Scientist: The target is an AlpA family transcriptional regulator from Roseobacteraceae: MNSIHHTSKPWVDCPPSGRLLRPQEVFERTGLSRSQVYAMIADGNFPPFLKVSTRAAAMPEAWLECFVNDRAQAALMDIR

The starting binder is an antibody Fv, numbered sequentially along each chain: VH: DVQLQESGPSLVKPSQTLSLTCSVTGDSITSDDWSWIRKFPGNRLEYMGFVNRDGTAYYNPSLKSRISITRDTSKNQYYLDLNSVTTEDTATYYCANDDGDYWGQGTLVTVSA VL: DIVLTQSPATLSVTPGNSVSLSCRASQSVFDDLHWYQQKSHESPRLLIKYADERASGIPSRFSGSGSGTDFTLSINSVETEDFGMYFCQQVWGYPSTFGGGTKLEIK

Modelled complex:
């Protein structure tokens, strides 16, 4: 059996581009609860929010898109 | 209308597993995220973890592999198992939805030889 | 873990007067802070969510303010049923954490 090599954090290789998404928008786009998103971030399994001011955090849209694309690619490989 | 009720033993010996049940009425446990929180003597509250609406559980890292949170959707119950307890696990244990709107009354569990 | 420091530890007040309770976070939690009341032998009761939003059924004498690291729960014209413990909870970081509490007692 050949070994399988996976990138566990695909957004690390994705330049932070696009608009900045506020936490509520991330929850709405993904359909994941706040609790689940923050638990996944703590586990290293979701792109983190960046501090964009003293009172605001946001996520680069490109990071969320990279996350979603990685999950979709993994699902397509399983269908085969 | 949503009500939560903890049940389980009030006394557990060191090194045993503490097992608690939360019975939920008034809503389906598949509609929310459900957590366990404990209050130590001295009023310190600790978030232990939750099971989300699709059945995936997430835990406080401080409890590492000692904790398990599971559910039974047919009984509308979710459960806490805490392995290898010590006297430091003596606390009042609460079940709650993760948003904090609904809490059980709490059950005191004493860990003593 | 994000540490929440509540002050004062105990606050004595005559009913009818107003009070402010403080919660300070070790790092920014933005607006993701809740306040609970817990009376003796009862479970916590959610008062304020997301820094300033009153939970359903909570009297208007309770209000929350603050953002980032400094948060305040205000109780306007304290009533006798308001005495008990008050806890803040941050829900920005995982795991969620609670403050050590402020005891509100009759002067």

Where do they meet?

Colleague: The site is a helical stretch of the target, from Arg34 to Asp43, plus loop residues at Ser33 and from Phe49 to Ala57. The heavy chain faces Ser33, Ser35, Gln36 and Ala39, while the light chain covers Arg34, Tyr38 and the loop around Arg55. All structures and binding effects here are predicted, not measured.

Scientist: What does heavy-chain D54V do?

Colleague: Computed binding goes down. Heavy-chain Asp54, in CDR-H2, only brushes target Gln36, yet with valine there the complex has no reliable pose. Losing a polar group beside that amide may matter, but so faint a contact explains little. The starting design remains the running best.

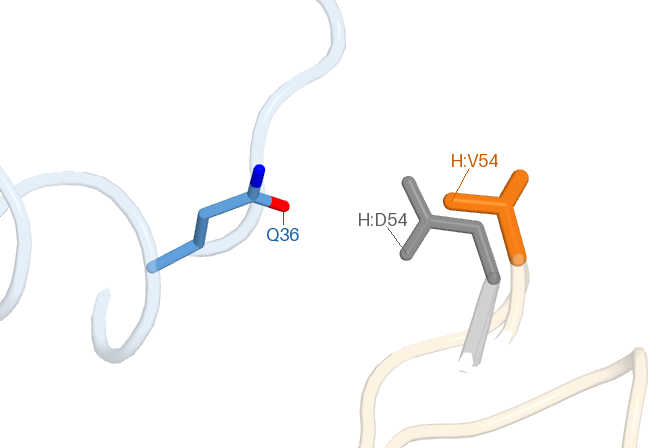
Heavy-chain D54V near target Gln36, with the old side chain gray, the new one orange and the target's residues blue. Only one of the repeated predictions is pictured each time, with dashes for its possible hydrogen bonds; the text counts only contacts that most of the models share.

Scientist: What about heavy-chain N52S and Y58W with light-chain D32Q?

Colleague: This mutant sends computed binding up and becomes the running best. In CDR-H2, Ser52 gives up the hydrogen bond asparagine made to target Gln36. Tyr58 bonded to Gln36 too, and lay against it, Ala39 and Met40; tryptophan keeps Ala39 and hydrogen bonds to Asp43, presumably through its ring NH. In CDR-L1, Gln32 replaces a salt bridge to target Arg34 with a hydrogen bond.

Elsewhere, heavy-chain Asp33 gains a hydrogen bond and packing with target Ser35, and light-chain Asp31 bonds backbone to backbone with Arg55. The antibody may simply sit better, though no single edit can take the credit.

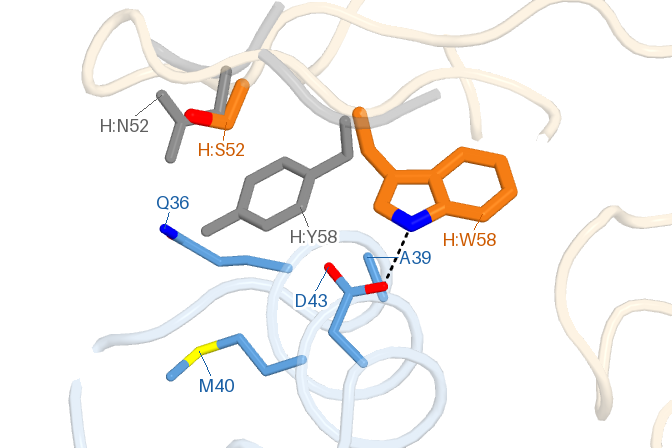
Heavy-chain Y58W and N52S with target Gln36, Ala39, Met40 and Asp43.

Scientist: And light-chain F30L on top of that?

Colleague: Computed binding goes up again, so leucine joins the running best. This CDR-L1 position rests against target Lys51, Arg55, Ala56 and Ala57 with either side chain. The differences lie around it: light-chain Ser28 gains a backbone hydrogen bond to Lys51, and light-chain Trp92 now leans on that lysine. Meanwhile, light-chain Asp31 loses its backbone bond to Arg55, and light-chain Tyr50 its bond and packing with Arg34. Perhaps the smaller leucine lets the loops nestle together while staying hydrophobic.

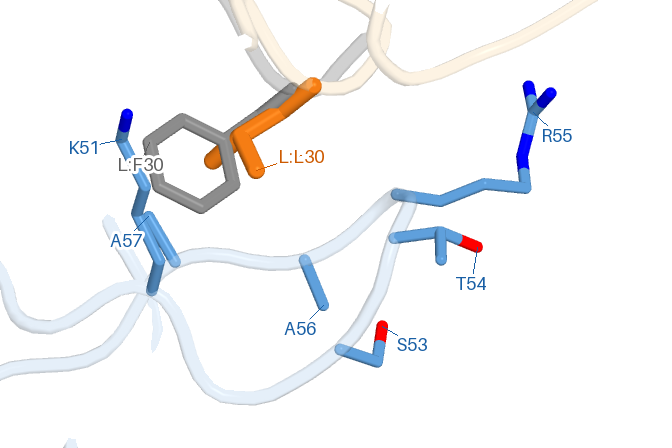
Light-chain F30L against target Lys51 and the loop from Ser53 to Ala57.

Scientist: How does heavy-chain D33V fare?

Colleague: Computed binding goes down sharply. Heavy-chain Asp33, in CDR-H1, hydrogen bonds to target Ser33 and Ser35 and fits against the latter. A carboxylate is a good partner for serine hydroxyls, whereas valine's side chain cannot bond to them. That probably explains why the mutant has no dependable pose.

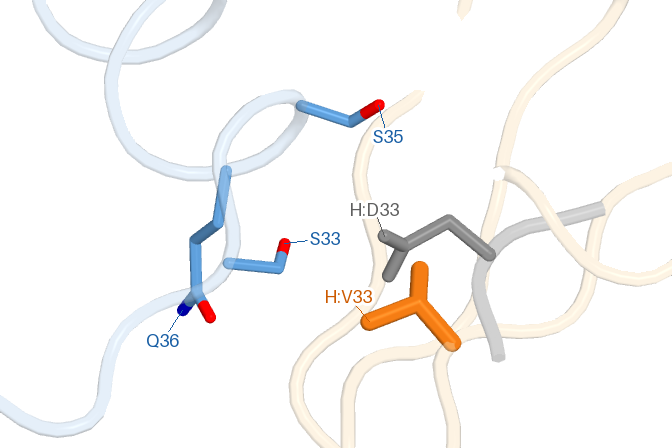
Heavy-chain D33V beside target Ser33, Ser35 and Gln36.

Scientist: Take heavy-chain S52Y with light-chain S28D and W92I.

Colleague: Together they bring computed binding down. Heavy-chain Tyr52 touches target Gln36, as the serine does in the running best, and light-chain Asp28 trades a backbone bond to Lys51 for a salt bridge. In CDR-L3, Ile92 keeps target Tyr38 but loses the tryptophan's reach to Lys51 and Ala57. Light-chain Tyr50 regains packing on Arg34, but hydrogen bonds vanish between heavy-chain Asp33 and target Ser35, and between heavy-chain Asp54 and Gln36. The new salt bridge apparently cannot offset these losses.

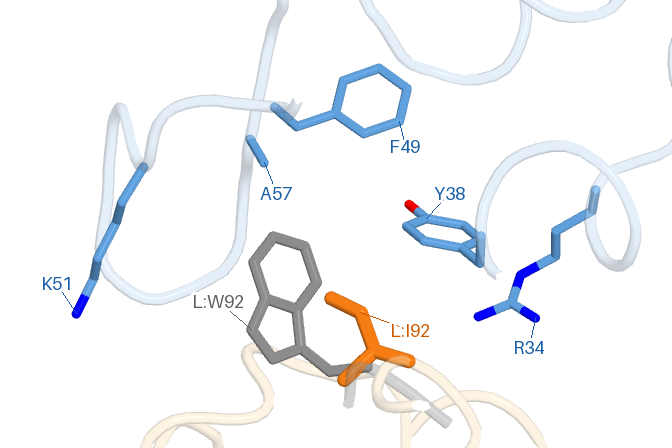
Light-chain W92I among target Arg34, Tyr38, Phe49, Lys51 and Ala57.

Scientist: What happens with light-chain Y50D?

Colleague: Down goes computed binding. Light-chain Tyr50, in CDR-L2, grazes target Arg34 and Arg55. Aspartate only grazes Arg55 and forms no salt bridge, although light-chain Trp92 picks up target Phe49. These small shifts don't explain the drop, but they show that an acid near arginines need not pair with them.

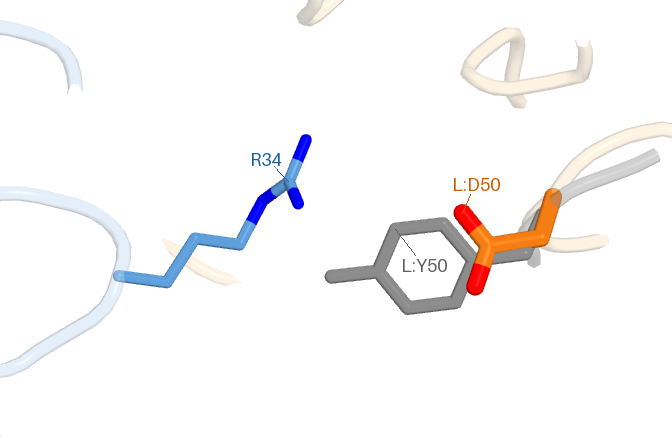
Light-chain Y50D near target Arg34.

Scientist: And heavy-chain D99N?

Colleague: Computed binding is essentially unchanged, and the running best keeps its aspartate. This CDR-H3 residue hardly reaches target Ser35, and asparagine makes no lasting contact, so the charge seems dispensable here.

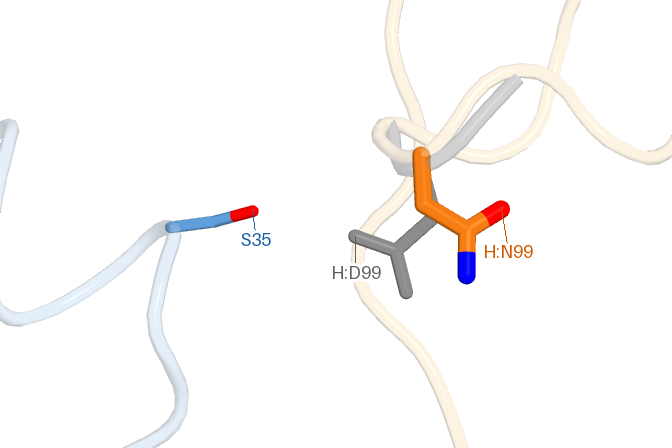
Heavy-chain D99N near target Ser35.

Scientist: What about the same substitution in CDR-H1, heavy-chain D33N?

Colleague: There computed binding goes far down, and no trustworthy pose emerges. Asparagine is about the size of aspartate and can hydrogen bond, but it swaps a charged oxygen for an NH2 donor. Taken with the valine result, this suggests target Ser33 and Ser35 need the carboxylate itself.

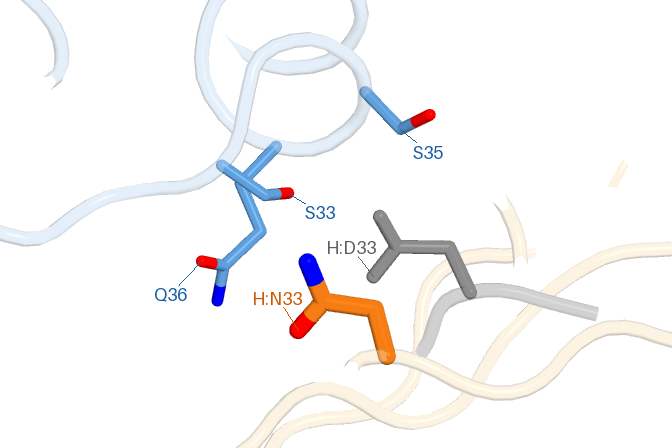
Heavy-chain D33N beside target Ser33, Ser35 and Gln36.

Scientist: Suppose heavy-chain D33K comes with light-chain L30M and D52S.

Colleague: Computed binding goes down steeply, leaving no credible pose to inspect. Lysine puts a long, positive side chain where aspartate bonded to the target serines. Methionine replaces the leucine lying against Lys51 and Arg55 to Ala57, and serine removes the acid in CDR-L2 that formed a salt bridge with Arg55. The earlier results make heavy-chain position 33 a likely cause, so we learn little about the light-chain edits.

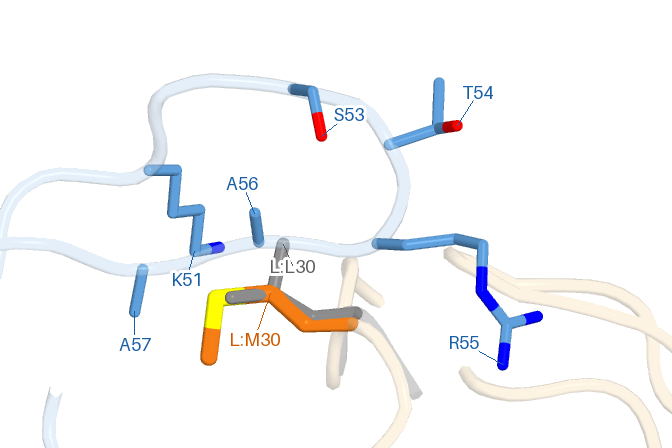
Light-chain L30M, laid onto the earlier design's pose, with target Lys51 and Ser53 to Ala57.

Scientist: How about heavy-chain F50Y and D54T with light-chain Y50S?

Colleague: The result is a large move down in computed binding, with the pose uncertain. Heavy-chain Phe50, in CDR-H2, sits against target Ser35 and Ala39, where an added hydroxyl may lack room. Threonine replaces the aspartate bonded to Gln36, and serine removes the light-chain ring near Arg34 and Arg55. Other substitutions at those latter positions were each unfavorable alone, so the blame could be shared.

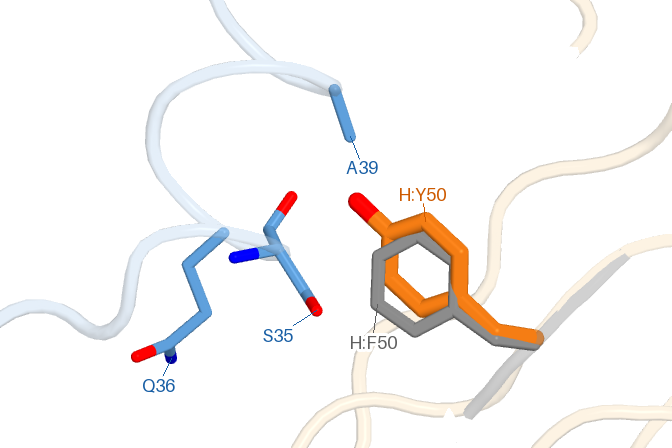
Heavy-chain F50Y, laid onto the earlier design's pose, with target Ser35, Gln36 and Ala39.

Scientist: What comes of heavy-chain S52Y with light-chain S28T and A51P?

Colleague: This mutant takes computed binding a long way down. Heavy-chain Tyr52 still meets target Gln36. Light-chain Thr28 touches Lys51 but lacks the serine's backbone bond, and Pro51 skims Arg55 as alanine did, though it could strain CDR-L2. Heavy-chain Asp33 also loses its bond to target Ser35, as in the other mutant carrying Tyr52. The bulky ring may disturb that pairing, but it is not tested alone.

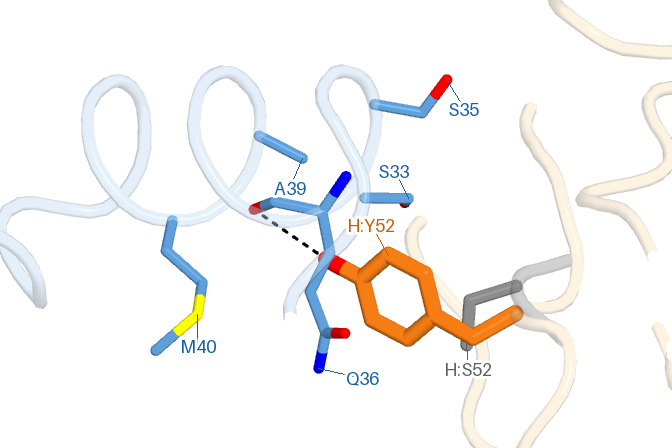
Heavy-chain S52Y with target Ser33, Ser35, Gln36, Ala39 and Met40.

Scientist: And light-chain Q27W?

Colleague: Computed binding holds about level, so the edit is not kept. Glutamine and tryptophan alike make only glancing contact with target Lys51. At this edge of CDR-L1, a larger ring seems to find nothing more to cover.

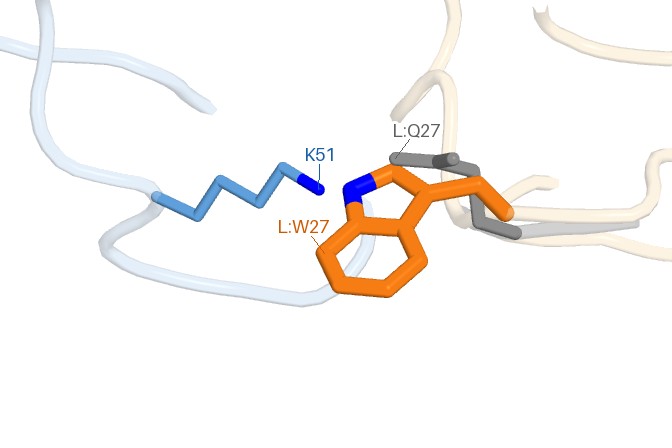
Light-chain Q27W near target Lys51.

Scientist: What if heavy-chain W58Y and light-chain L30F restore the starting residues, alongside light-chain Q32A?

Colleague: Computed binding goes down. Heavy-chain Tyr58 recovers its contacts with target Gln36 and Met40 but gives up Asp43. Light-chain Phe30 covers the same residues as leucine, while Ala32 is too short to hold Arg34. Light-chain Tyr50 re-engages that arginine and light-chain Trp92 gains Phe49. However, heavy-chain Asp33 loses its bond to target Ser35, heavy-chain Ser52 slips off Gln36, and light-chain Ser28 loses its bond to Lys51. This largely undoes the earlier rearrangements, though each edit's share is unclear.

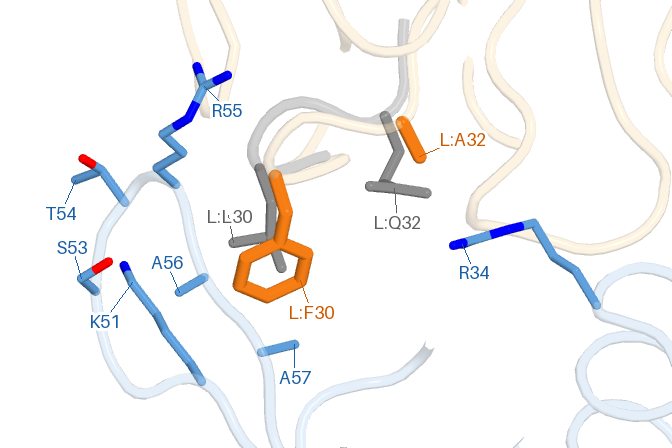
Light-chain L30F and Q32A with target Arg34, Lys51 and Ser53 to Ala57.

Scientist: Consider heavy-chain D98N with light-chain Q27Y and W92E.

Colleague: That combination drives computed binding far down. In CDR-H3, Asn98 keeps the hydrogen bond to target Ser35 but loses the packing. Light-chain Tyr27 has no stable contact, and Glu92 merely brushes Arg34, Tyr38 and Lys51, where tryptophan covered Tyr38, Lys51 and Ala57. Light-chain Tyr94 also leaves Tyr38, and heavy-chain Trp58 trades its bond to Asp43 for packing there and on Met40. Losing the broad ring at light-chain position 92 is a plausible cause, consistent with the isoleucine mutant, but neither isolates it.

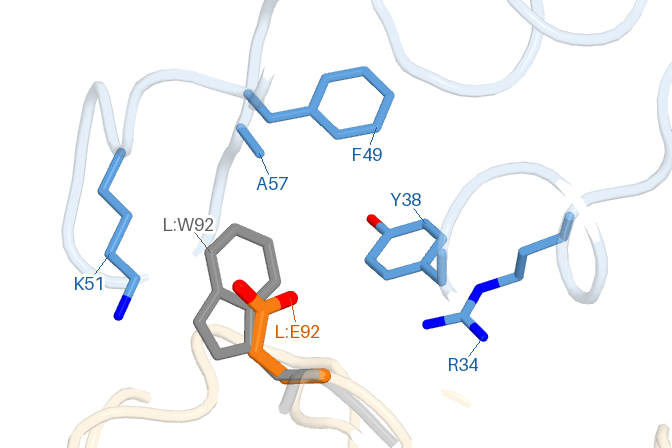
Light-chain W92E among target Arg34, Tyr38, Phe49, Lys51 and Ala57.

Scientist: And heavy-chain D33N with light-chain S28T and Y94D?

Colleague: Computed binding goes down heavily, with no convincing pose. Light-chain Thr28 replaces the serine bonded to target Lys51, and Asp94 removes a CDR-L3 ring lying on Tyr38 and Ala42, a surface unlikely to welcome a charge. But D33N alone already causes a large drop, so the others cannot be judged.

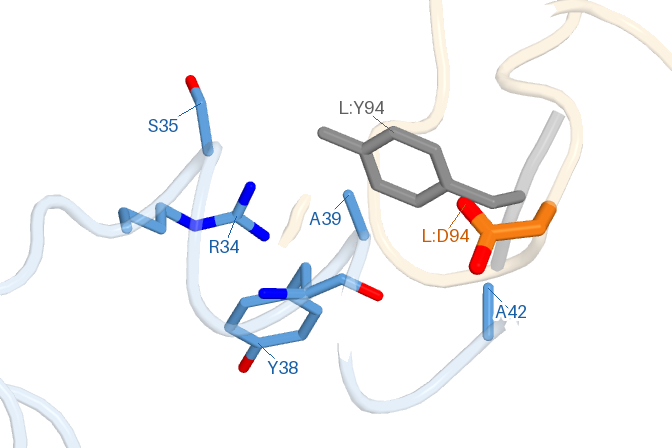
Light-chain Y94D, laid onto the earlier design's pose, with target Arg34, Ser35, Tyr38, Ala39 and Ala42.

Scientist: Which design comes out best overall?

Colleague: The one carrying heavy-chain N52S and Y58W with light-chain F30L and D32Q. Its computed binding is far above the start, and its interface is predicted with confidence: VH: DVQLQESGPSLVKPSQTLSLTCSVTGDSITSDDWSWIRKFPGNRLEYMGFVSRDGTAWYNPSLKSRISITRDTSKNQYYLDLNSVTTEDTATYYCANDDGDYWGQGTLVTVSA VL: DIVLTQSPATLSVTPGNSVSLSCRASQSVLDQLHWYQQKSHESPRLLIKYADERASGIPSRFSGSGSGTDFTLSINSVETEDFGMYFCQQVWGYPSTFGGGTKLEIK

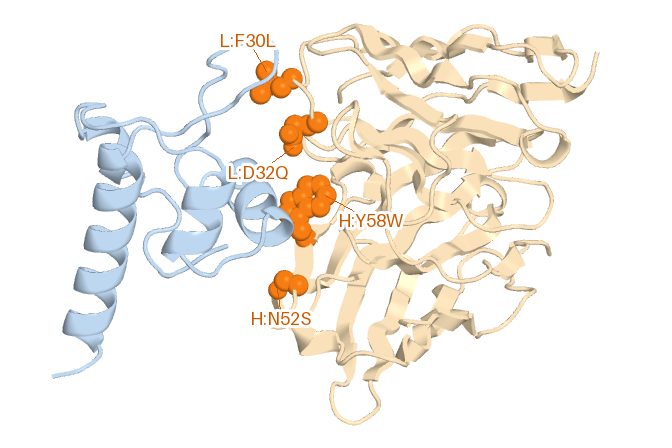
The whole final complex, with the target pale blue, the binder pale orange and side chains that differ from the start as orange spheres.

Scientist: So what does this target want from a binder?

Colleague: Above all, the predictions favor aspartate at heavy-chain position 33, facing target Ser33 and Ser35. Along the helix, the favored design has heavy-chain Asp98 on Ser35, Phe50 on Ser35 and Ala39, a small Ser52 and polar Asp54 at Gln36, and Trp58 reaching Asp43.

In the light chain, the predictions prefer leucine to phenylalanine at position 30, against the target loop. They also favor keeping aromatic Trp92 and Tyr94 over Tyr38, Gln32 at Arg34, and Asp31 and Asp52 paired with Arg55, though these are not tested singly.

They argue against replacing heavy-chain Asp33, even with asparagine, and against valine at heavy-chain 54 or aspartate at light-chain 50. Bulk at heavy-chain 52 and shrinking the CDR-L3 rings look risky too, while the edits at heavy-chain 99 and light-chain 27, on the fringe, make little predicted difference.